A tryptophan sits among arginine-bearing loops at the binding site of this target, a DUF4326 domain-containing protein from Mycobacteriaceae. The structures and their effects on binding are computed estimates that no experiment has tested.

Target sequence: MPERIQRKRTAGWRMPEDTIYVGRPTKWGNPLFVVGGTVCGRPWSAVREQPLRVGVRRVGDEVAYSCHAPAHLAIEHAVDLFRTYCNVERRDYPDEFAKWLTPLRGHDLACWCSLDAPCHADVLLELANG

Starting minibinder, 89 residues: GVPDDEFSPEEFEELIAMQENNSIYDEFEKLSPEDQELLIELMSLIEDYLENIKKEDKKMKKIVKKIKKLYKKLKKKLPNFKFKFFKNQ

Co-folded model of the target and the binder:
Amino acid sequence: MPERIQRKRTAGWRMPEDTIYVGRPTKWGNPLFVVGGTVCGRPWSAVREQPLRVGVRRVGDEVAYSCHAPAHLAIEHAVDLFRTYCNVERRDYPDEFAKWLTPLRGHDLACWCSLDAPCHADVLLELANG
Amino acid sequence: GVPDDEFSPEEFEELIAMQENNSIYDEFEKLSPEDQELLIELMSLIEDYLENIKKEDKKMKKIVKKIKKLYKKLKKKLPNFKFKFFKNQ
């Protein structure tokens, strides 16, 4: 079964063979990110009606999204939103979604997230191999 | 100047713009493997910093220094790379 691999910054760490990095800025990166307990970012095509949230945020400024939680809960929420995005893309643009997802099938997927934390790579593994 | 372990408001807006830049993928794919690795590292440090921005500790100051170093290095190596900045909409 393909697995999630934690990519590390430590000296000597090397990407295993046949592993695909799926974090930013690859096309498989989660478009949602967390700023101090707030989930931010532009929704993908399936949520195109939502306004862009760009350029005006500062440390301590108003939250543009409703999640006010410890960072680990905000990260969990960002992964839940990524799952929703994928489900809507699969429903509304199935051919494009399949082309985007198919290269990941059968590969271990790497991201920086701790293996103890939720990660959008878990969603990608499920969808590509399930 | 701004201390090397802090971001100015303008620099902070650049970090946000980088995380929201949907067009960066196309430019990323054209980079050498070495430059791709540097950009991946930069994006991961920015993500780590932003997730932990309300923690005012020594680890965050070290991350800011790493981000600034790597950002300057990449701007020199990739002068035409589109680091888009959206200060006004």

The binder's first helix lies against the target's F33, and its second against the target's P25–K27 loop. Its third runs from the target's R7, R9 and W112 to the strand formed by F33–V35. Every mutation is in the binder, and each variant is compared with the reference, the best design so far.

## Variant 1

Problem: Assume S44G+E47D is introduced. Is binding predicted to drop?

Solution: No, it is predicted to rise. In the third helix, G44 gives up serine's packing on target W112 but keeps a backbone hydrogen bond to target R9. D47 forms a salt bridge with target R24, which glutamate only grazes. Either mutation could be responsible, and both carry forward in the new reference.

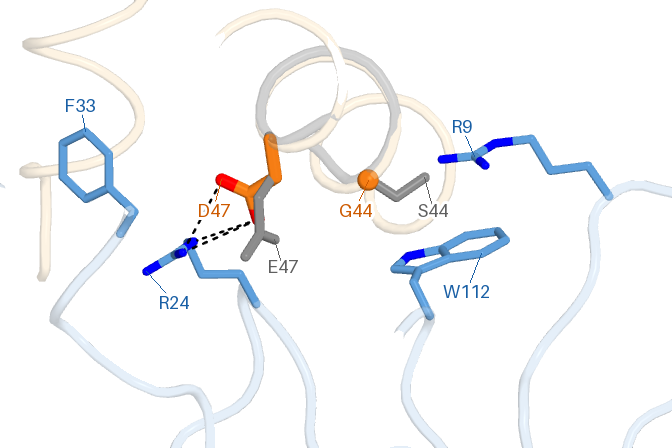
S44G+E47D beside target R9, R24, F33 and W112, with old side chains gray, new ones orange and target residues blue. Here and below, any dashes link polar atoms that lie close in one sampled model; only those that persist from model to model count as bonds in the text.

## Variant 2

Problem: Would swapping the reference for L39F+I40W+L45N+D48W improve our hit?

Solution: No, a large setback is predicted. W40 reaches target M15 but loses isoleucine's packing on target R7 and W112. At target R9, N45 barely makes contact and W48 removes a salt bridge, while F39 still meets target P25. The losses around the arginines may add up.

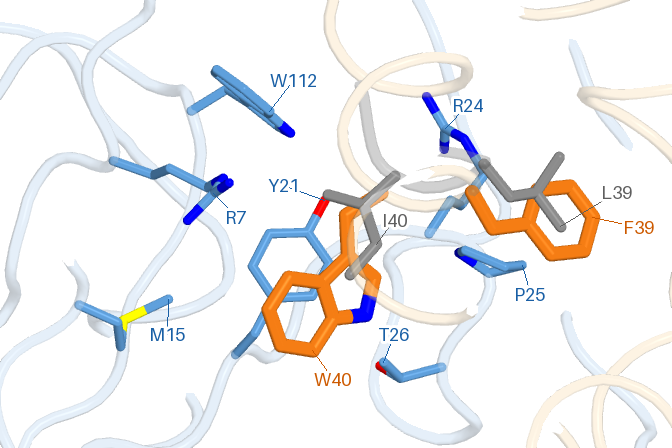
I40W and L39F near target R7, M15, Y21, P25 and W112.

## Variant 3

Problem: What happens to binding with Q19R+E37Q+I40L+D47F?

Solution: It is predicted to get much weaker. No reliable pose emerges, so the new contacts are unknown. Removing the acids that pair with target R7 and R24 while adding an arginine plausibly suits this positively charged surface poorly.

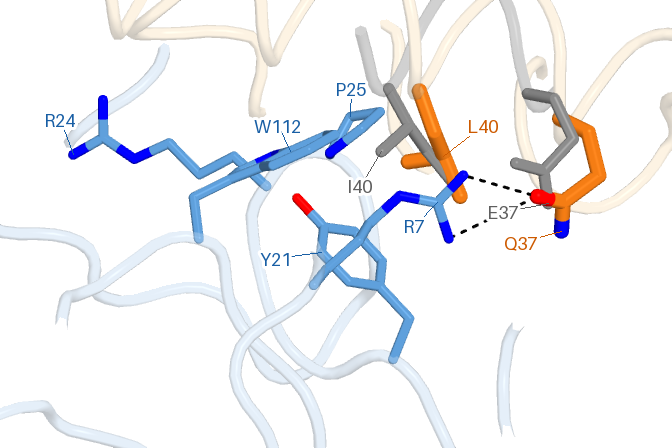
I40L and E37Q near target R7, Y21 and W112.

## Variant 4

Problem: Does E20F+F28L+E37K+L50R damage the interface?

Solution: Yes, predicted binding suffers badly, and the pose shifts. K37 loses the salt bridge to target R7. R50 leaves target V35 and brings positive charge near target R24. These charge changes may outweigh F20's broader packing.

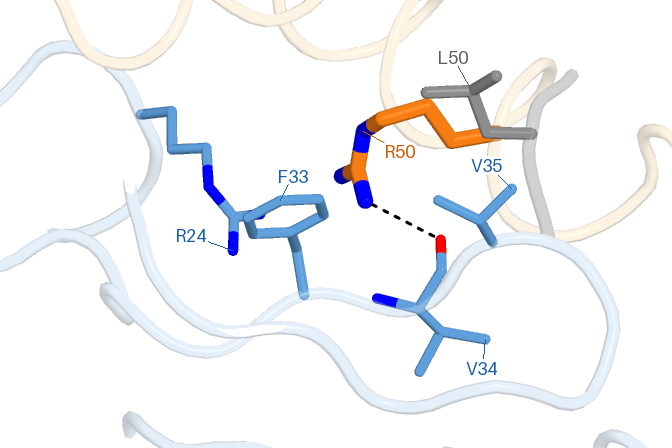
L50R beside target R24, F33, V34 and V35.

## Variant 5

Problem: Hypothetically, would E13Q+Q19M+D48E+L50W make the binder worse or better?

Solution: Worse, by prediction. E48 keeps the salt bridge to target R9, and M19 adds packing on target R24. However, both W50 and the binder's I16 lose contact with target F33, suggesting that tryptophan fits this hydrophobic patch less well than leucine.

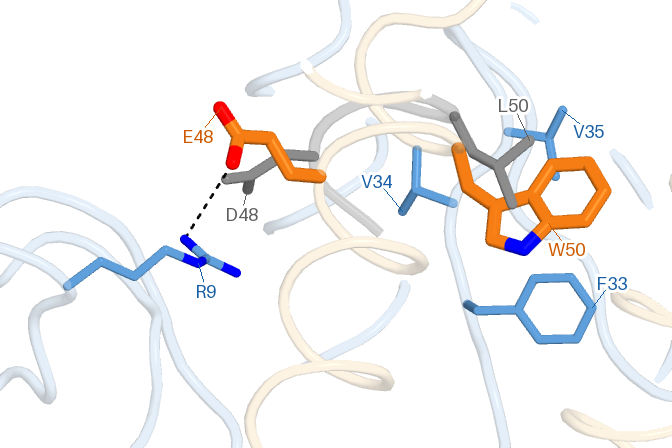
L50W and D48E with target R9, F33, V34 and V35.

## Variant 6

Problem: Is N22R+I40A worth synthesizing for tighter binding?

Solution: Probably not, as predicted binding is about unchanged. A40 still packs on target Y21, though no longer on R7 or W112, and R22 trades target R53 for W44. A small residue seems tolerable at position 40, unless other new contacts mask its cost.

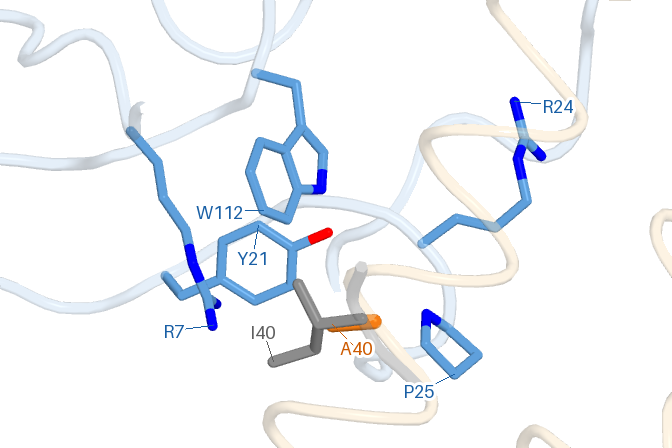
I40A near target R7, Y21 and W112.

## Variant 7

Problem: Assume Q19K+E37D is introduced. Is binding predicted to drop?

Solution: Yes, it is predicted to drop. D37 preserves the salt bridge to target R7. K19 gains a backbone hydrogen bond to target R24 but puts like charges together, a possible source of repulsion. The binder's D47 also loses its pairing with that arginine.

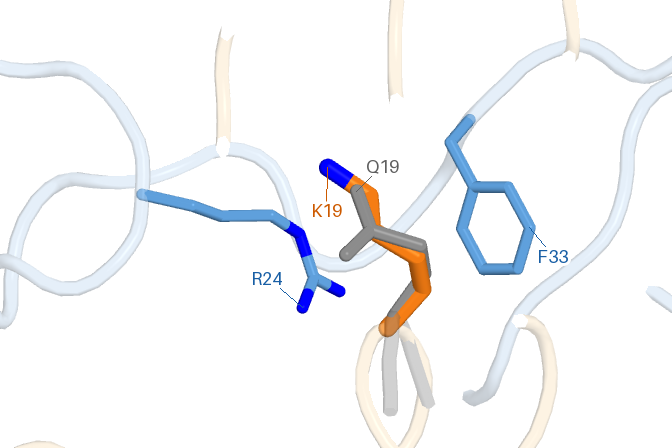
Q19K beside target R24 and F33.

## Variant 8

Problem: Would replacing the reference with D26G+M43E improve our hit?

Solution: No, the predicted change is lateral. Position 26 has no lasting target contact either way, and E43 packs on target R24 and P25 as methionine does. The binder's D47 loses its salt bridge, so that pairing may not be essential.

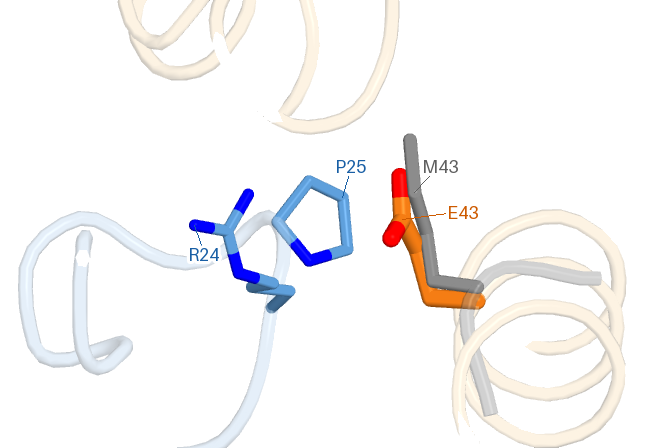
M43E against target R24 and P25.

## Variant 9

Problem: What happens to binding with E41D+E51A?

Solution: Very little, according to the prediction. D41 gains a salt bridge to target R7, while binder G44 loses its hydrogen bond to target R9. A51 keeps the backbone-to-backbone hydrogen bond with target V34, which needs no long side chain.

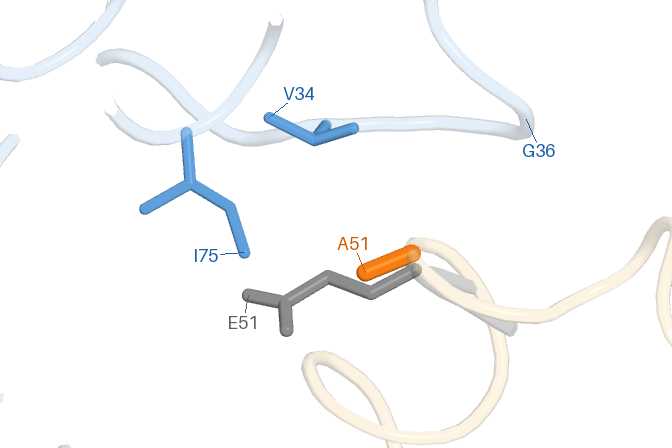
E51A with target V34, G36 and I75.

## Variant 10

Problem: Does L45A+L50P damage the interface?

Solution: Yes, predicted binding suffers severely, and the binder shifts. A45 hardly reaches target R9. P50 loses leucine's packing on target F33 and V35 and its backbone bond with G36. Proline lacks an amide hydrogen and may distort this end of the helix.

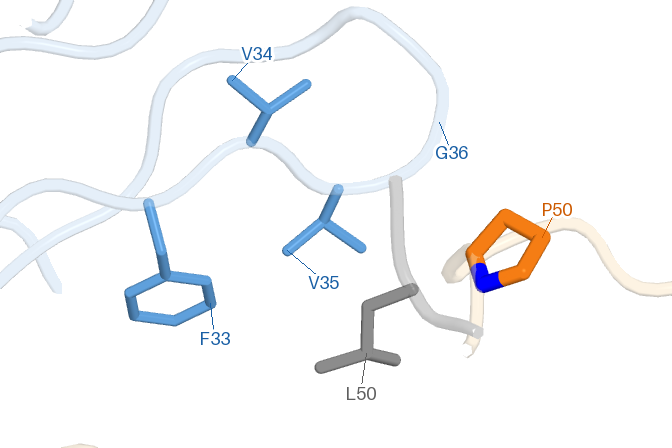
L50P beside target F33, V34, V35 and G36.

## Variant 11

Problem: Hypothetically, would F12M+G44L make the binder worse or better?

Solution: Worse, in the model. M12 loses only a marginal contact with target V35. L44 packs on target R9 and W112, but glycine's backbone bond to that arginine disappears, as does binder L45's packing on it. Bulk here may hold the helix away from the target.

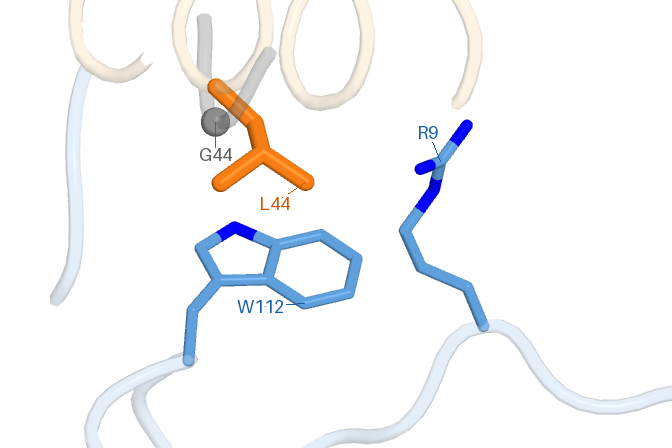
G44L against target R9 and W112.

## Variant 12

Problem: Is E37Y+G44M+E51L+I53Q worth synthesizing for tighter binding?

Solution: No, it is expected to bind worse. Y37 replaces the salt bridge to target R7 with packing, and M44 loses the backbone bond to target R9. L51 adds contact with target I75, while position 53 stays peripheral. The extra packing apparently cannot repay the lost polar contacts.

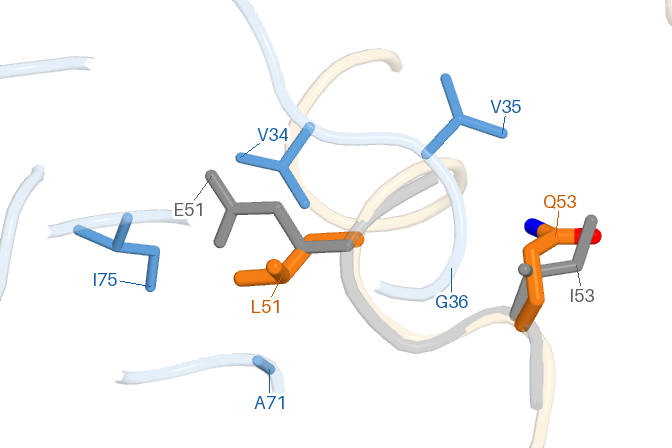
E51L and I53Q with target V34, V35, G36 and I75.

## Variant 13

Problem: Assume N22L+F28V+L50E+E51R is introduced. Is binding predicted to drop?

Solution: Yes, a drop is predicted, along with a shifted pose. E50 leaves target F33, R51 loses the backbone bond with target V34, and V28 no longer reaches target T26. Charge in place of leucine probably suits the hydrophobic strand poorly, though no mutation is isolated.

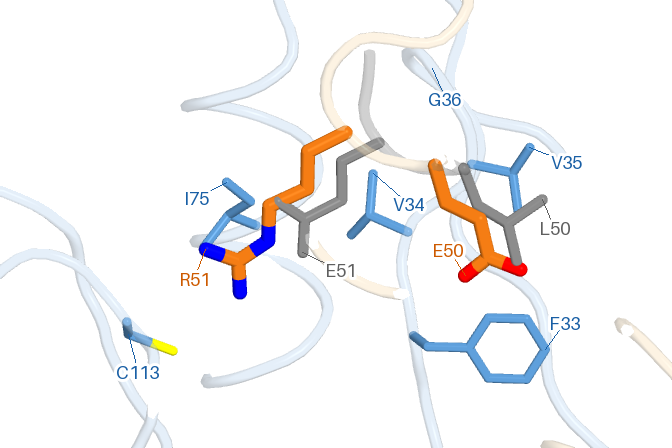
L50E and E51R near target F33, V34, V35, G36 and I75.

## Variant 14

Problem: Would swapping the reference for I24L+Y25W+I40W+E41V improve our hit?

Solution: No, the prediction is a major setback. L24 gains packing on target P25, W25 keeps tyrosine's contacts, and V41 packs on target W112, which W40 no longer does. These changes hardly explain so large a drop, but W40 also appears in variant 2 and may be too bulky.

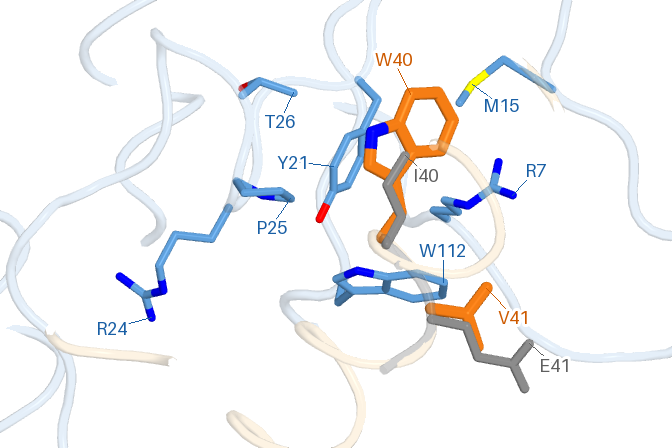
I40W and E41V near target R7, Y21 and W112.

## Variant 15

Problem: What happens to binding with Y25F+F28L+L39F+K54Q?

Solution: It is predicted to weaken. F25 keeps tyrosine's contacts, but L28 loses target T26 and F39 only brushes target P25. Q54 gives up lysine's hydrogen bond to the target's G36 backbone. Several small losses may accumulate.

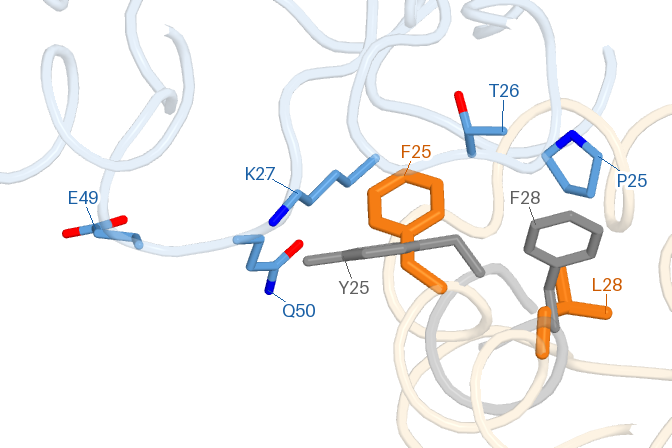
Y25F and F28L against target P25, T26 and K27.

## Variant 16

Problem: Does G44Y+L50Q damage the interface?

Solution: Yes, predicted binding suffers heavily. Y44 packs on target R9 and W112 at the expense of glycine's backbone bond. Polar Q50 barely reaches target V35, and the backbone bonds to target V34 and G36 vanish. The third helix seems to loosen at both places.

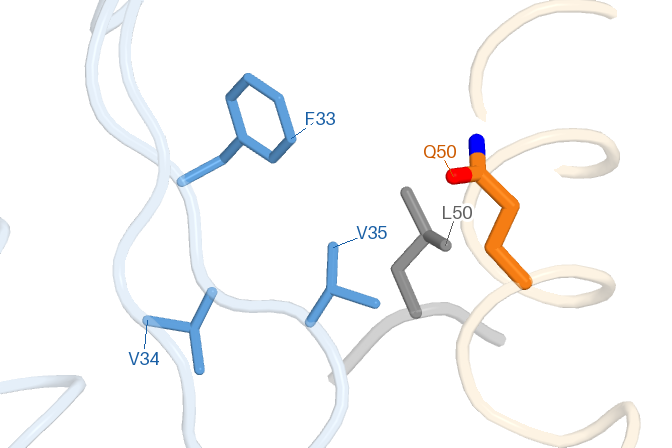
L50Q beside target F33, V34 and V35.

## Variant 17

Problem: Hypothetically, would F7L+Q19M+E20A+N22P make the binder worse or better?

Solution: Better, by prediction. In the first helix, M19 adds packing on target R24 and A20 on target V59, while both keep contact with target F33. Neither L7 nor P22 touches the target steadily. Nonpolar side chains plausibly suit this aromatic neighborhood, but none earns sole credit, and Q19M also occurs in the poorer variant 5. All these mutations carry forward.

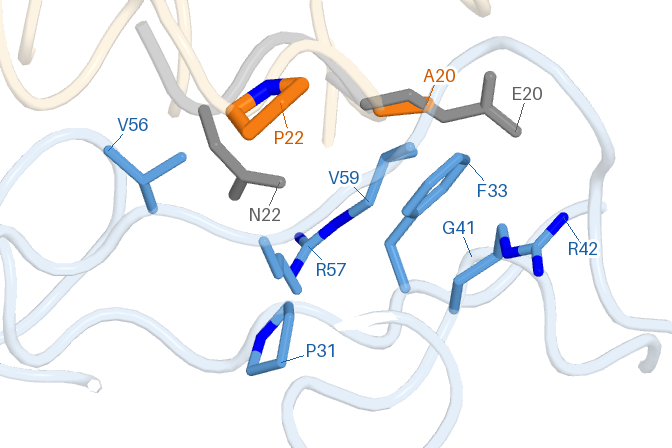
E20A and N22P near target P31, F33 and V59.

## What the target wants

Variant 17 is the best design overall and is predicted to bind better than the start. It carries F7L+Q19M+E20A+N22P+S44G+E47D.

Final sequence: GVPDDELSPEEFEELIAMMANPSIYDEFEKLSPEDQELLIELMGLIDDYLENIKKEDKKMKKIVKKIKKLYKKLKKKLPNFKFKFFKNQ

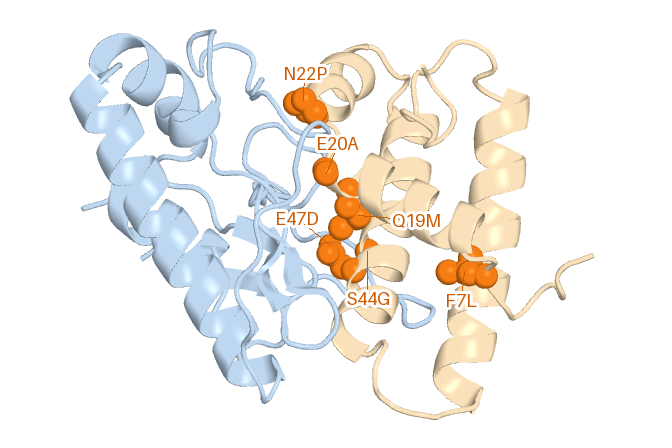
The final complex, with the target pale blue, the binder pale orange and side chains that differ from the start as orange spheres.

Mutations always come in groups here, so preferences at single positions are inferences. The predictions favor nonpolar cover for the target's F33–V35 strand, supplied by binder I16, M19, A20 and L50. Every variant that replaces L50 fares worse, whether the newcomer is charged, polar, aromatic or proline. The backbones of binder positions 50 and 51 bond to target G36 and V34, with alanine apparently sufficient at 51.

Along the third helix, the predictions favor acids at binder positions 37, 47 and 48, facing target R7, R24 and R9 respectively. They also favor glycine at 44 and isoleucine at 40, where alanine seems tolerated. Binder Y25, F28 and L39 are worth keeping against the target's P25 loop. The things to avoid are bulky side chains at 44, tryptophan at 40, and added positive charge near the target's arginines.